# Fitting an antibody to the surface of YedD

YedD is a lipoprotein from the Enterobacteriaceae, and the sequence used here may represent just one domain of it. The site of interest is a patch of beta strands where hydrophobic and positively charged side chains sit together, bordered by a helical segment and a proline-rich C-terminal tail.

The target sequence: MMKKLAIAGALMLLAGCAEVENYNKCCKNPRTRLAGRYWQTKGPQRALVSPEAIGSLIVTKEGDTLDCRQWQRVIALPGKLTLMSDSLTNVTVKRELYEIERDGNTIEYDGMTMERVARPTAECAAALEKAPLPTPLP

The starting binder, an antibody Fv of 227 residues: VH: QVQLVQSGAEVKKPGASVKVSCKASGYTDTDYFLSWVRQAPGQGLEWMGWIIPGKGNTNYAQKLQGRVTMTTDTSTSTAYMELRSLRSDDTAVYYCARAPPFYLFLLLLWGRGTLVTVSS VL: DIQMTQSPSSVSASVGDRVTITCRASQGIYSDLAWYQQKPGKAPKLLIYAASRLQSGVPSRFSGSGSGTDFTLTISSLQPEDFATYYCQQGYSASLTFGGGTKVEIK

Predicted structure:
């Protein structure tokens, strides 16, 4: 995708972008499709430890992420939204690589189907407040 | 603190292979990105690829795909970069560099470099 | 790959001068940009990360600015020890790329 430099062909594949300039603004930057949004599982997911567990991916406008999974406890893992070869990927601070595929208001993420939501769960919002902010290096 | 200690300079002929090592000394863990970066004489920096030592995942520069292999031996905290089918334009100083936890593709710690000379 | 265009390729300046180096990305990279200093015979050294954050131990005369595609490294008052080559590097894509470098020469 990014590595291919497919100028003319990209215009045909990206219906809804009016001009090459508009294509470069609206469609070339993968982060604009996910950034500043909240994603959350709806219903049971086989990838989670329980049918009642909830998986969430919080993506800031700057592309920082929080992979937040909750069942009996909350496990939240910071990361960064990254362009990886031809795919958009969440790379966690533990160097786990989770490819993200978006289809409208849903994404596929680590075997989970997530829908766009207006707000994170209270538990994940609290975890986001505690997440390490970018700090000065040692 | 952690230091990255690289193997010594090498002289190779075209068509040969070279394998450069990069050992992390001191306390370390395996959950970090380790990049290899080279610099031809008088030229700029060229990223070659990275590896996640504990996980084994790699990502190579497109220009080098098929010629480069990056591996690790976590028991010795050593990473290796092998470049095959050497050409004279592969003459360069080869660096290993390590990212910190929260800036995933930032090159914070650098080895001192390994000169590889490829000549007829 | 994301191309990083760095300018100028070299600059000659006097001690005390303000030096400005620019870096332009071929697409938006937010603030995922680092600046490195390299002296002859040495490995690069991190100066600025996240576009504008100063690395520990780096003198405050160094500063970085910008976001999106256009970035600037500024040395507010050039010192003799600032003779070096400077590189920008994007970390937005996992296929890292560097700018071509700017050699700063002190008259």
């Amino acid at each position: 995708m990014m590595k291919k430099l497919a100028i003319a062909g990209a215009l045909m594949l990206l219906a809804g972008c009016a001009e090459v300039e508009n294509y470069n603004k609206c469609c070339k930057n993968p982060r604009t499709r996910l950034a500043g949004r909240y994603w959350q599982t709806k219903g049971p997911q086989r990838a989670l430890v329980s049918p009642e567990a909830i998986g969430s991916l919080i993506v800031t406008k700057e592309g920082d992420t929080l992979d937040c999974r909750q069942w009996q406890r909350v496990i939240a893992l910071p990361g960064k939204l990254t362009l990886m070869s031809d795919s958009l990927t969440n790379v966690t601070v533990k160097r786990e690589l989770y490819e993200i595929e978006r289809d409208g208001n849903t994404i596929e993420y680590d075997g989970m189907t997530m829908e766009r939501v207006a707000r994170p769960t209270a538990e994940c919002a609290a975890a986001l407040e505690k997440a390490p902010l970018p700090t000065p290096l040692p | 603190q952690v230091q990255l200690v690289q193997s010594g300079a090498e002289v190779k002929k075209p068509g040969a292979s070279v394998k450069v090592s990069c050992k992390a000394s001191g306390y370390t863990d395996t959950d970090y990105f380790l990049s290899w970066v080279r610099q031809a004489p008088g030229q700029g920096l060229e990223w070659m690829g990275w590896i996640i030592p504990g996980k084994g995942n790699t990502n190579y520069a497109q220009k080098l795909q098929g010629r480069v292999t990056m591996t690790t031996d976590t028991s010795t905290s050593t990473a290796y970069m092998e470049l095959r089918s050497l050409r004279s334009d592969d003459t360069a100083v080869y660096y290993c560099a390590r990212a910190p936890p929260f800036y995933l593709f930032l090159l914070l710690l650098w080895g001192r470099g390994t000169l590889v000379t490829v000549s007829s | 790959d994301i191309q990083m265009t760095q300018s100028p390729s070299s600059v000659s300046a006097s001690v005390g001068d303000r030096v400005t180096i620019t870096c332009r990305a071929s697409q938006g990279i937010y603030s995922d940009l680092a600046w490195y200093q390299q002296k002859p015979g040495k490995a690069p050294k991190l100066l600025i990360y996240a576009a504008s954050r100063l690395q520990s131990g780096v003198p405050s005369r160094f500063s970085g600015s910008g976001s999106g595609t256009d970035f600037t490294l500024t040395i507010s008052s050039l010192q003799p020890e600032d003779f070096a080559t400077y590189y920008c590097q994007q970390g937005y894509s996992a296929s890292l790329t560097f700018g071509g470098g700017t050699k700063v020469e002190i008259k």

The prefixes H: and L: mark the antibody's heavy and light chains, and residues without a prefix belong to YedD. Numbering runs sequentially along each chain and follows no antibody scheme. All structures and binding effects here are computed predictions, not laboratory measurements.

In the starting model, H:F33, H:I52 and H:K55 gather around R95, while CDR-H3 reaches from the strands to the tail. On the light chain, L:D32 forms salt bridges with R31 and K80, and CDR-L3 pairs its backbone with that of the target's L83. Each variant is built on and compared with the best design so far, called the parent sequence.

## Around CDR-L3 and CDR-H2

In simulations of the complex, the L:S95P variant is predicted to bind less favorably than the parent sequence. L:S95 makes no lasting contact with YedD, and the variant cannot be placed reliably on the target. Proline restricts the backbone and removes its amide hydrogen, so it may disturb neighboring L:A94, which hydrogen bonds to L83. The serine stays.

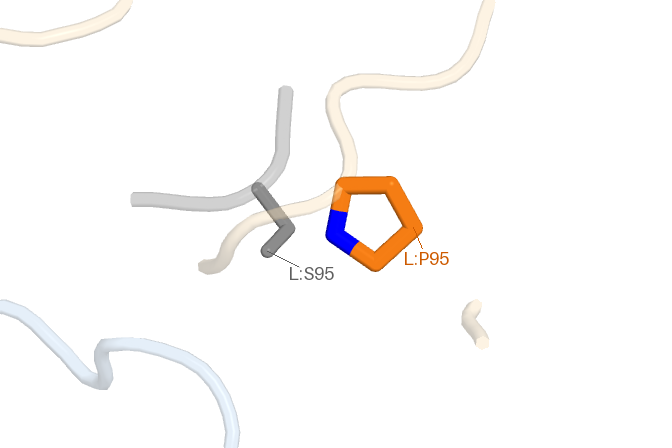
The L:S95P site, with no target residue near enough to draw; close-ups show old side chains in gray, new ones in orange and target residues in blue. In every panel, a dashed line is a polar contact in that particular model; the description keeps to bonds found in a majority of the models.

After H:N59D, the modelled interface is plausibly about as stable as before. Neither asparagine nor aspartate holds a contact with the target from this CDR-H2 position, so the added negative charge apparently finds no partner. The mutation is not carried forward.

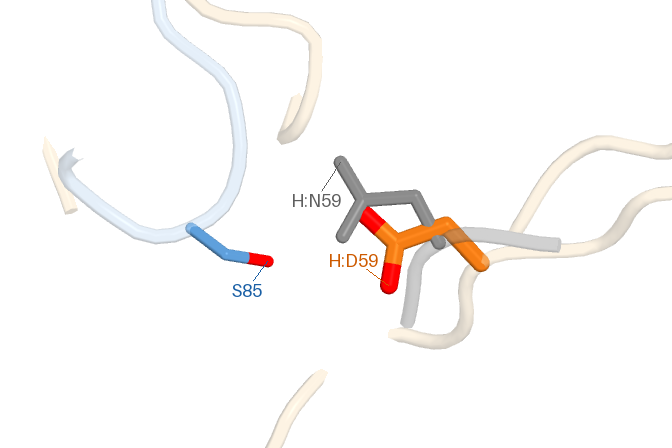
H:N59D with target residue S85.

Together, H:I52F and H:L106Q are predicted to be unfavorable for binding. In the parent sequence, H:I52 in CDR-H2 rests against R95, and H:L106 in CDR-H3 meets L137 in the tail. The variant yields no dependable binding geometry. A phenyl ring might crowd the arginine, or polar glutamine might be a poor partner for leucine, but the two effects cannot be separated. Neither mutation is kept.

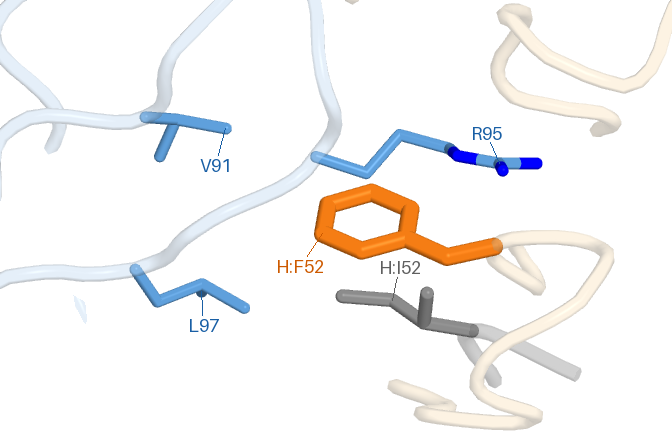
H:I52F with target residues V91, R95 and L97.

## CDR-H3 and the light-chain loops

With H:F102Q and L:G28Q, predicted affinity stands far above that of the parent sequence. H:F102 in CDR-H3 lies against V93 and P132, whereas the glutamine replacing it has no persistent target contact. In CDR-L1, the backbone hydrogen bond from L:G28 to N29 gives way to a glancing touch.

These lost contacts do not explain the gain. Glutamine may suit a partly exposed position better than phenylalanine, and replacing glycine may steady a loop, but neither mutation is tested alone. Both enter the parent sequence.

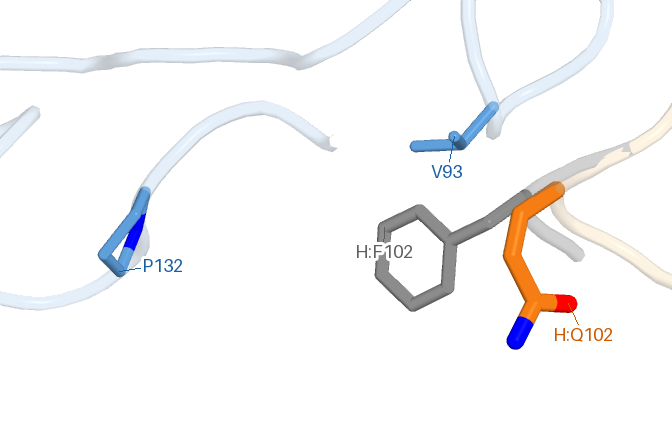
H:F102Q with target residues V93 and P132.

The computed effect of L:R53G on binding is detrimental. The arginine reaches from CDR-L2 to hydrogen bond with the backbone of P134, and glycine has no side chain to do the same. L:Y92 also loses its backbone bond to L83. New contacts appear, including hydrogen bonds from H:P100 to R95 and from L:Y92 to N29, but they do not seem to compensate. The arginine is retained.

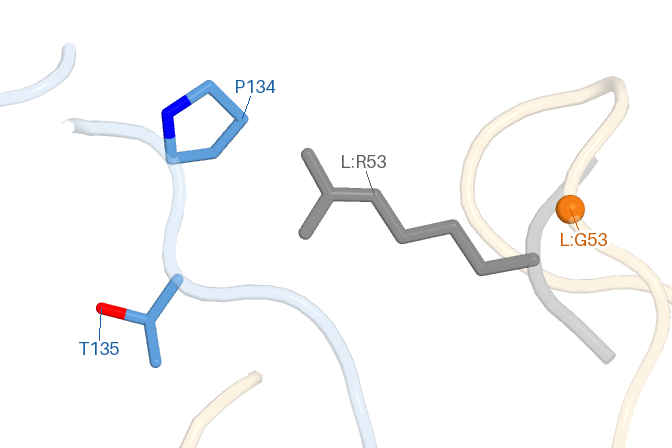
L:R53G with target residues P134 and T135.

The L:S93I variant is predicted to bind far less favorably than the parent sequence. The small CDR-L3 serine sits against L83, while isoleucine only grazes T82. Next door, L:Y92 loses both its packing and its backbone hydrogen bond with L83, although other bonds form, including one from the L:A94 backbone to T82. The likely problem is that a bulkier, branched side chain disrupts the close fit between loop and strand. The mutation is dropped.

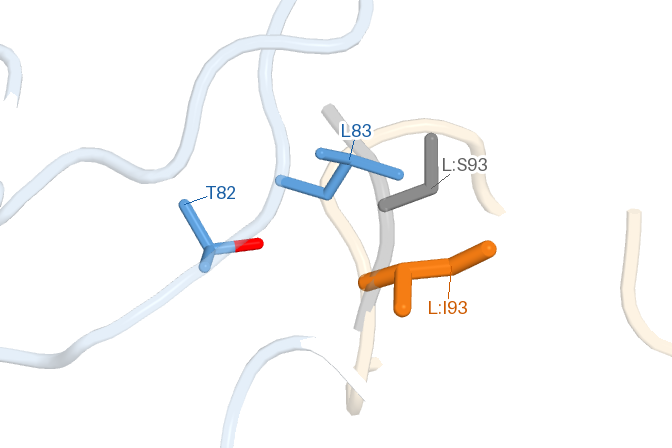
L:S93I with target residues T82 and L83.

When H:F33A is combined with L:S93I, the modelled interface is plausibly much less stable. Alanine removes the CDR-H1 ring that lies against V91 and R95, and isoleucine again replaces the serine beside L83. No trustworthy arrangement of the complex emerges. Because L:S93I already carries a large predicted penalty, this variant says little about H:F33A itself. The parent sequence is unchanged.

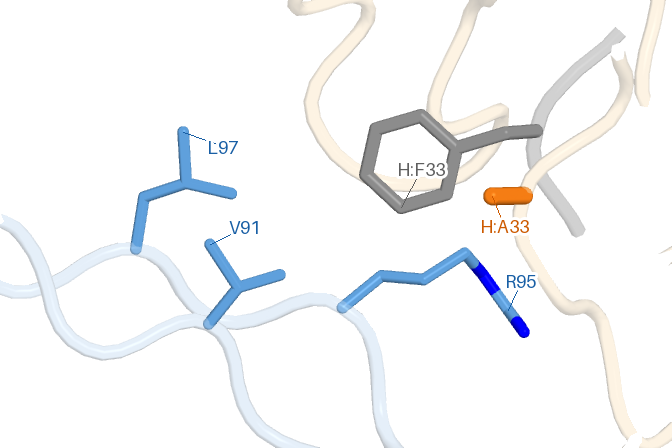
H:F33A with target residues V91, R95 and L97.

## The strand surface at V91, L83 and R95

H:L104I is predicted to be favorable for binding. Leucine and isoleucine both contact V91 from CDR-H3, so the hydrophobic pairing survives. The new contacts are in CDR-H1, where H:T30 and the backbone of H:Y32 gain hydrogen bonds to R95. Moving the side-chain branch closer to the backbone may adjust how the heavy chain sits around that arginine. This variant becomes the parent sequence.

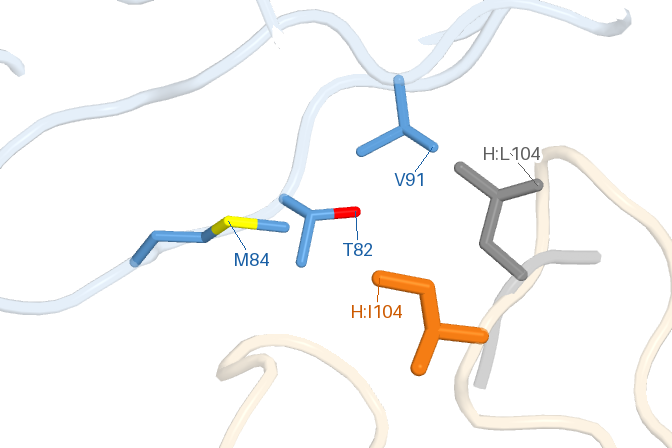
H:L104I with target residues T82, M84 and V91, with the old binder laid onto the new pose.

After L:S93W, expected affinity falls far below that of the parent sequence. The serine that nestles against L83 becomes the largest side chain available, and the model no longer settles on a clear binding mode. Together with the isoleucine result, this suggests that the position has little room to spare. Serine stays again.

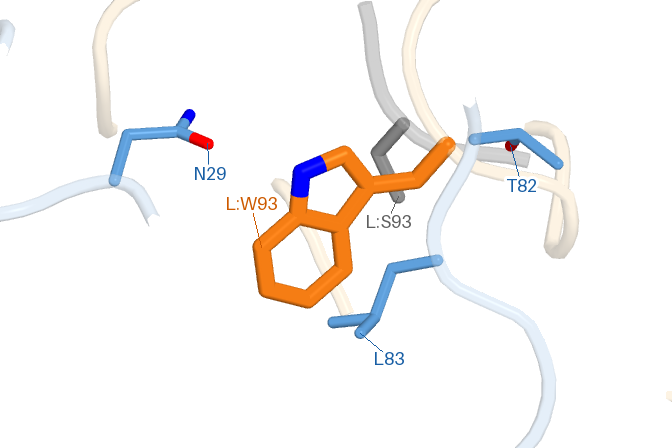
L:S93W with target residues N29, T82 and L83.

The joint effect of L:Q55Y and L:Y92L on predicted binding is strongly detrimental. In CDR-L2, the new tyrosine packs against L137, which glutamine only brushes. In CDR-L3, leucine keeps the backbone bond to L83 but gives up the side-chain contacts that L:Y92 makes with R31, L83 and L88.

The antibody also shifts: CDR-H3 gains contacts with T82, T135 and L137, while H:T30 and H:Y32 lose their hydrogen bonds to R95. Losing the broad aromatic side chain of L:Y92 is a plausible cause, though L:Q55Y could contribute. Both mutations are discarded.

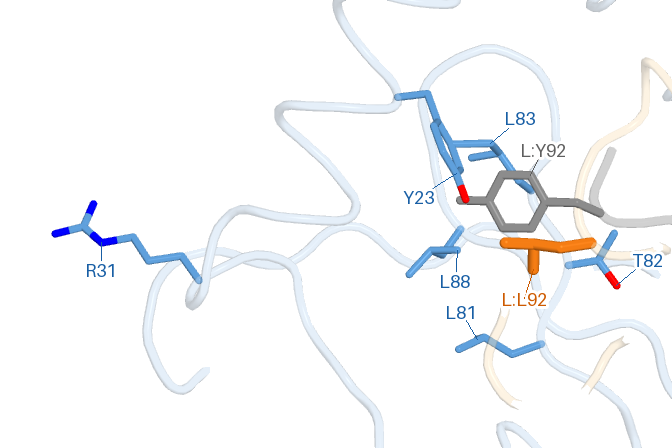
L:Y92L among target residues including R31, L83 and L88.

In the simulated complex, the H:K55D variant is expected to bind much less favorably than the parent sequence. An aspartate near R95 might look like a ready-made salt bridge, but the original CDR-H2 lysine packs against that arginine, and the variant has no well-defined placement. Aspartate may be too short to replace that packing, or its charge may be unwelcome near E96. The lysine remains.

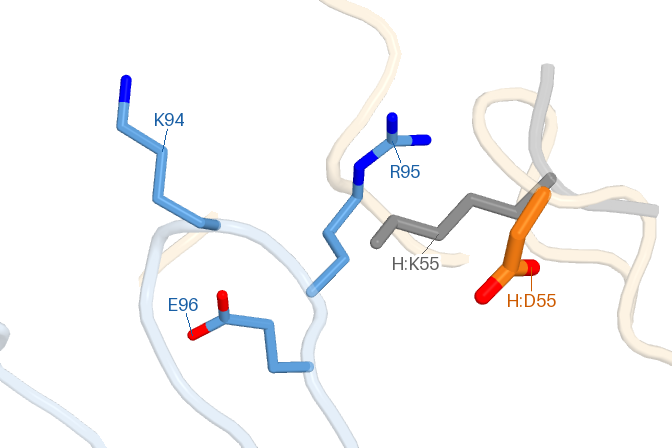
H:K55D with target residues K94, R95 and E96, with the variant laid onto the earlier design's pose.

## Between K80 and the C-terminal tail

With H:I104P and L:G91Y, the modelled interface is plausibly more stable. Proline keeps isoleucine's contact with V91 and adds one with K80. Along CDR-H3, H:P100 now meets L137, H:Q102 meets T135 and H:F105 meets T82. In exchange, H:T30 loses a hydrogen bond to R95, H:P101 loses its packing there, and H:Q102 leaves G79.

Proline may hold the loop in a shape that fits both strands and tail. Neither glycine nor tyrosine at light-chain position 91 makes a steady target contact, but the tyrosine could help indirectly by supporting nearby loops. The credit belongs to the pair, and both join the parent sequence.

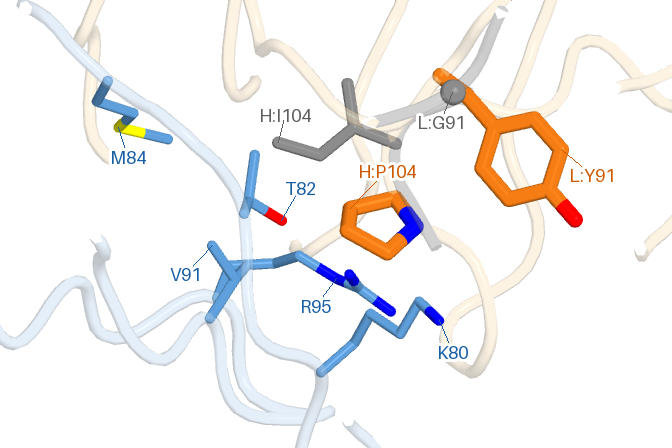
H:I104P and L:G91Y with target residues K80, T82, M84, V91 and R95.

The combination of H:Y32E and L:D32G is predicted to be highly unfavorable for binding. H:Y32 only skims R95, but L:D32 forms salt bridges with both R31 and K80, which glycine cannot do. The variant's position on YedD is uncertain. Losing that charge pairing is the simplest explanation, although replacing an aromatic residue in CDR-H1 may also matter. Neither mutation is adopted.

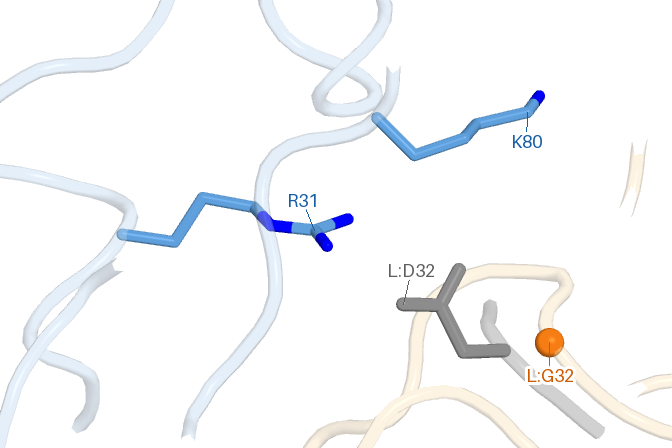
L:D32G with target residues R31 and K80.

After H:D31F and H:Q102F, computed affinity stands below that of the parent sequence. H:D31 lies against R95 and hydrogen bonds to it through its backbone, whereas phenylalanine hardly reaches it. H:F102 keeps the T135 contact and adds P78 and V93, and the light chain gains contacts with L137, but H:P101 loses V93. An acidic residue may suit the R95 neighborhood better, and the ring of H:F102 may displace its proline neighbor. The pair is set aside.

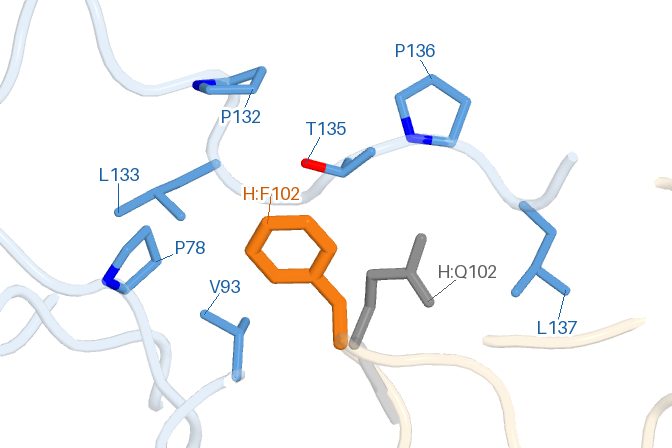
H:Q102F among target residues including P78, V93 and T135.

Together, H:Q102F and H:P104L have a detrimental effect on predicted binding. These mutations restore the starting heavy chain. Phenylalanine again touches V93 and T135 while H:P101 loses V93. Leucine keeps the V91 contact but not the one with K80, and H:F105 loses M84. The result supports the glutamine and proline as a pair without showing which matters more, and both stay.

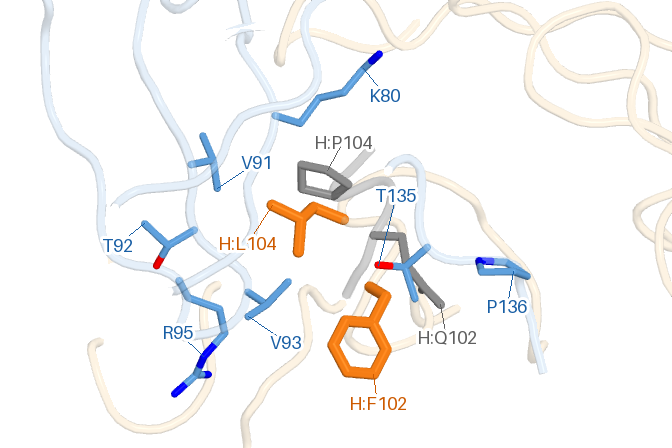
H:Q102F and H:P104L among target residues including K80, V91, V93 and T135.

The variant carrying H:P104R and L:Q27R is predicted to bind far less favorably than the parent sequence. H:R104 still contacts K80 and V91, and L:R27 in CDR-L1 grazes L83 just as glutamine does. H:F105 loses M84, but that alone hardly explains so large a drop. Added positive charge near K80 and R95, or the loss of proline's rigidity, may be responsible, though a role for L:Q27R cannot be excluded. Neither mutation is kept.

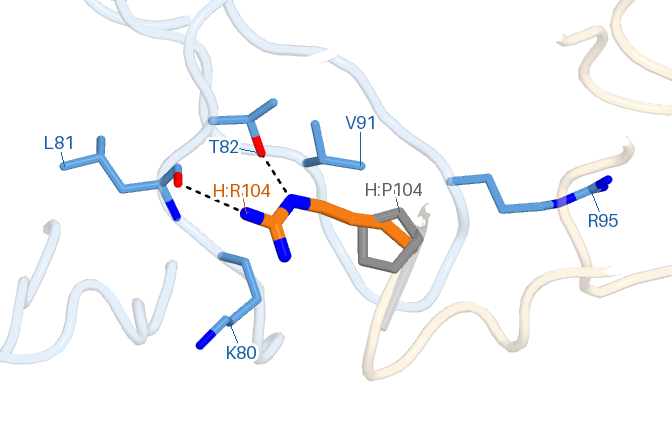
H:P104R with target residues K80, L81, T82, V91 and R95.

## The interface as a whole

The best design overall carries H:F102Q, H:L104P, L:G28Q and L:G91Y. It is predicted to bind far more favorably than the starting antibody, and its interface is modelled with confidence.

Its sequence: VH: QVQLVQSGAEVKKPGASVKVSCKASGYTDTDYFLSWVRQAPGQGLEWMGWIIPGKGNTNYAQKLQGRVTMTTDTSTSTAYMELRSLRSDDTAVYYCARAPPQYPFLLLLWGRGTLVTVSS VL: DIQMTQSPSSVSASVGDRVTITCRASQQIYSDLAWYQQKPGKAPKLLIYAASRLQSGVPSRFSGSGSGTDFTLTISSLQPEDFATYYCQQYYSASLTFGGGTKVEIK

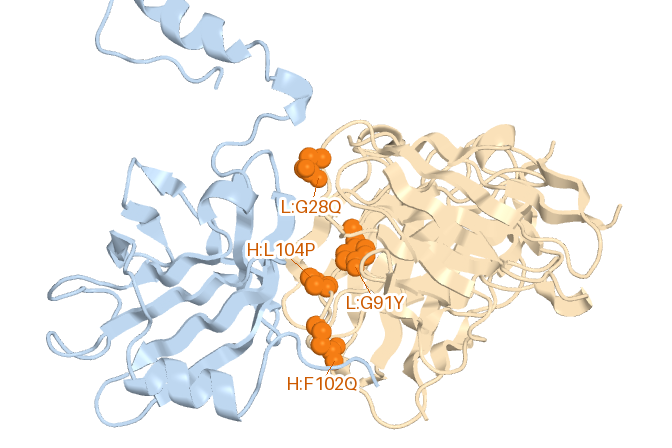
The final complex, with YedD in pale blue, the antibody in pale orange and the side chains that differ from the start as orange spheres.

On the light chain, the predictions favor a CDR-L3 that lies closely along the target's L83, held by backbone hydrogen bonds from L:Y92 and L:A94, with a small residue such as L:S93 between them. They also favor the long hydrogen bond donor L:R53 over glycine. The aromatic L:Y92 and the acidic L:D32, which pairs with R31 and K80, look important too, although that evidence comes from double mutations.

On the heavy chain, the favored design surrounds R95 with H:D31, H:F33, H:I52 and the long side chain of H:K55, while the aromatic H:W50 and H:F105 cover M84. CDR-H3 fares best with polar glutamine at position 102 and a conformationally restricted, nonpolar residue at 104 against V91: isoleucine or, better still in combination with L:Y91, proline. H:P100, H:Y103 and L:Y49 supply rings that hold L137 in the tail.

The predictions argue against bulk in place of L:S93, proline in place of L:S95 and aspartate in place of H:K55. Less directly, they also discourage phenylalanine at heavy-chain position 102 and arginine at 104. On this surface, they favor preserving the fit of the loops over simply adding hydrophobic bulk or an opposite charge.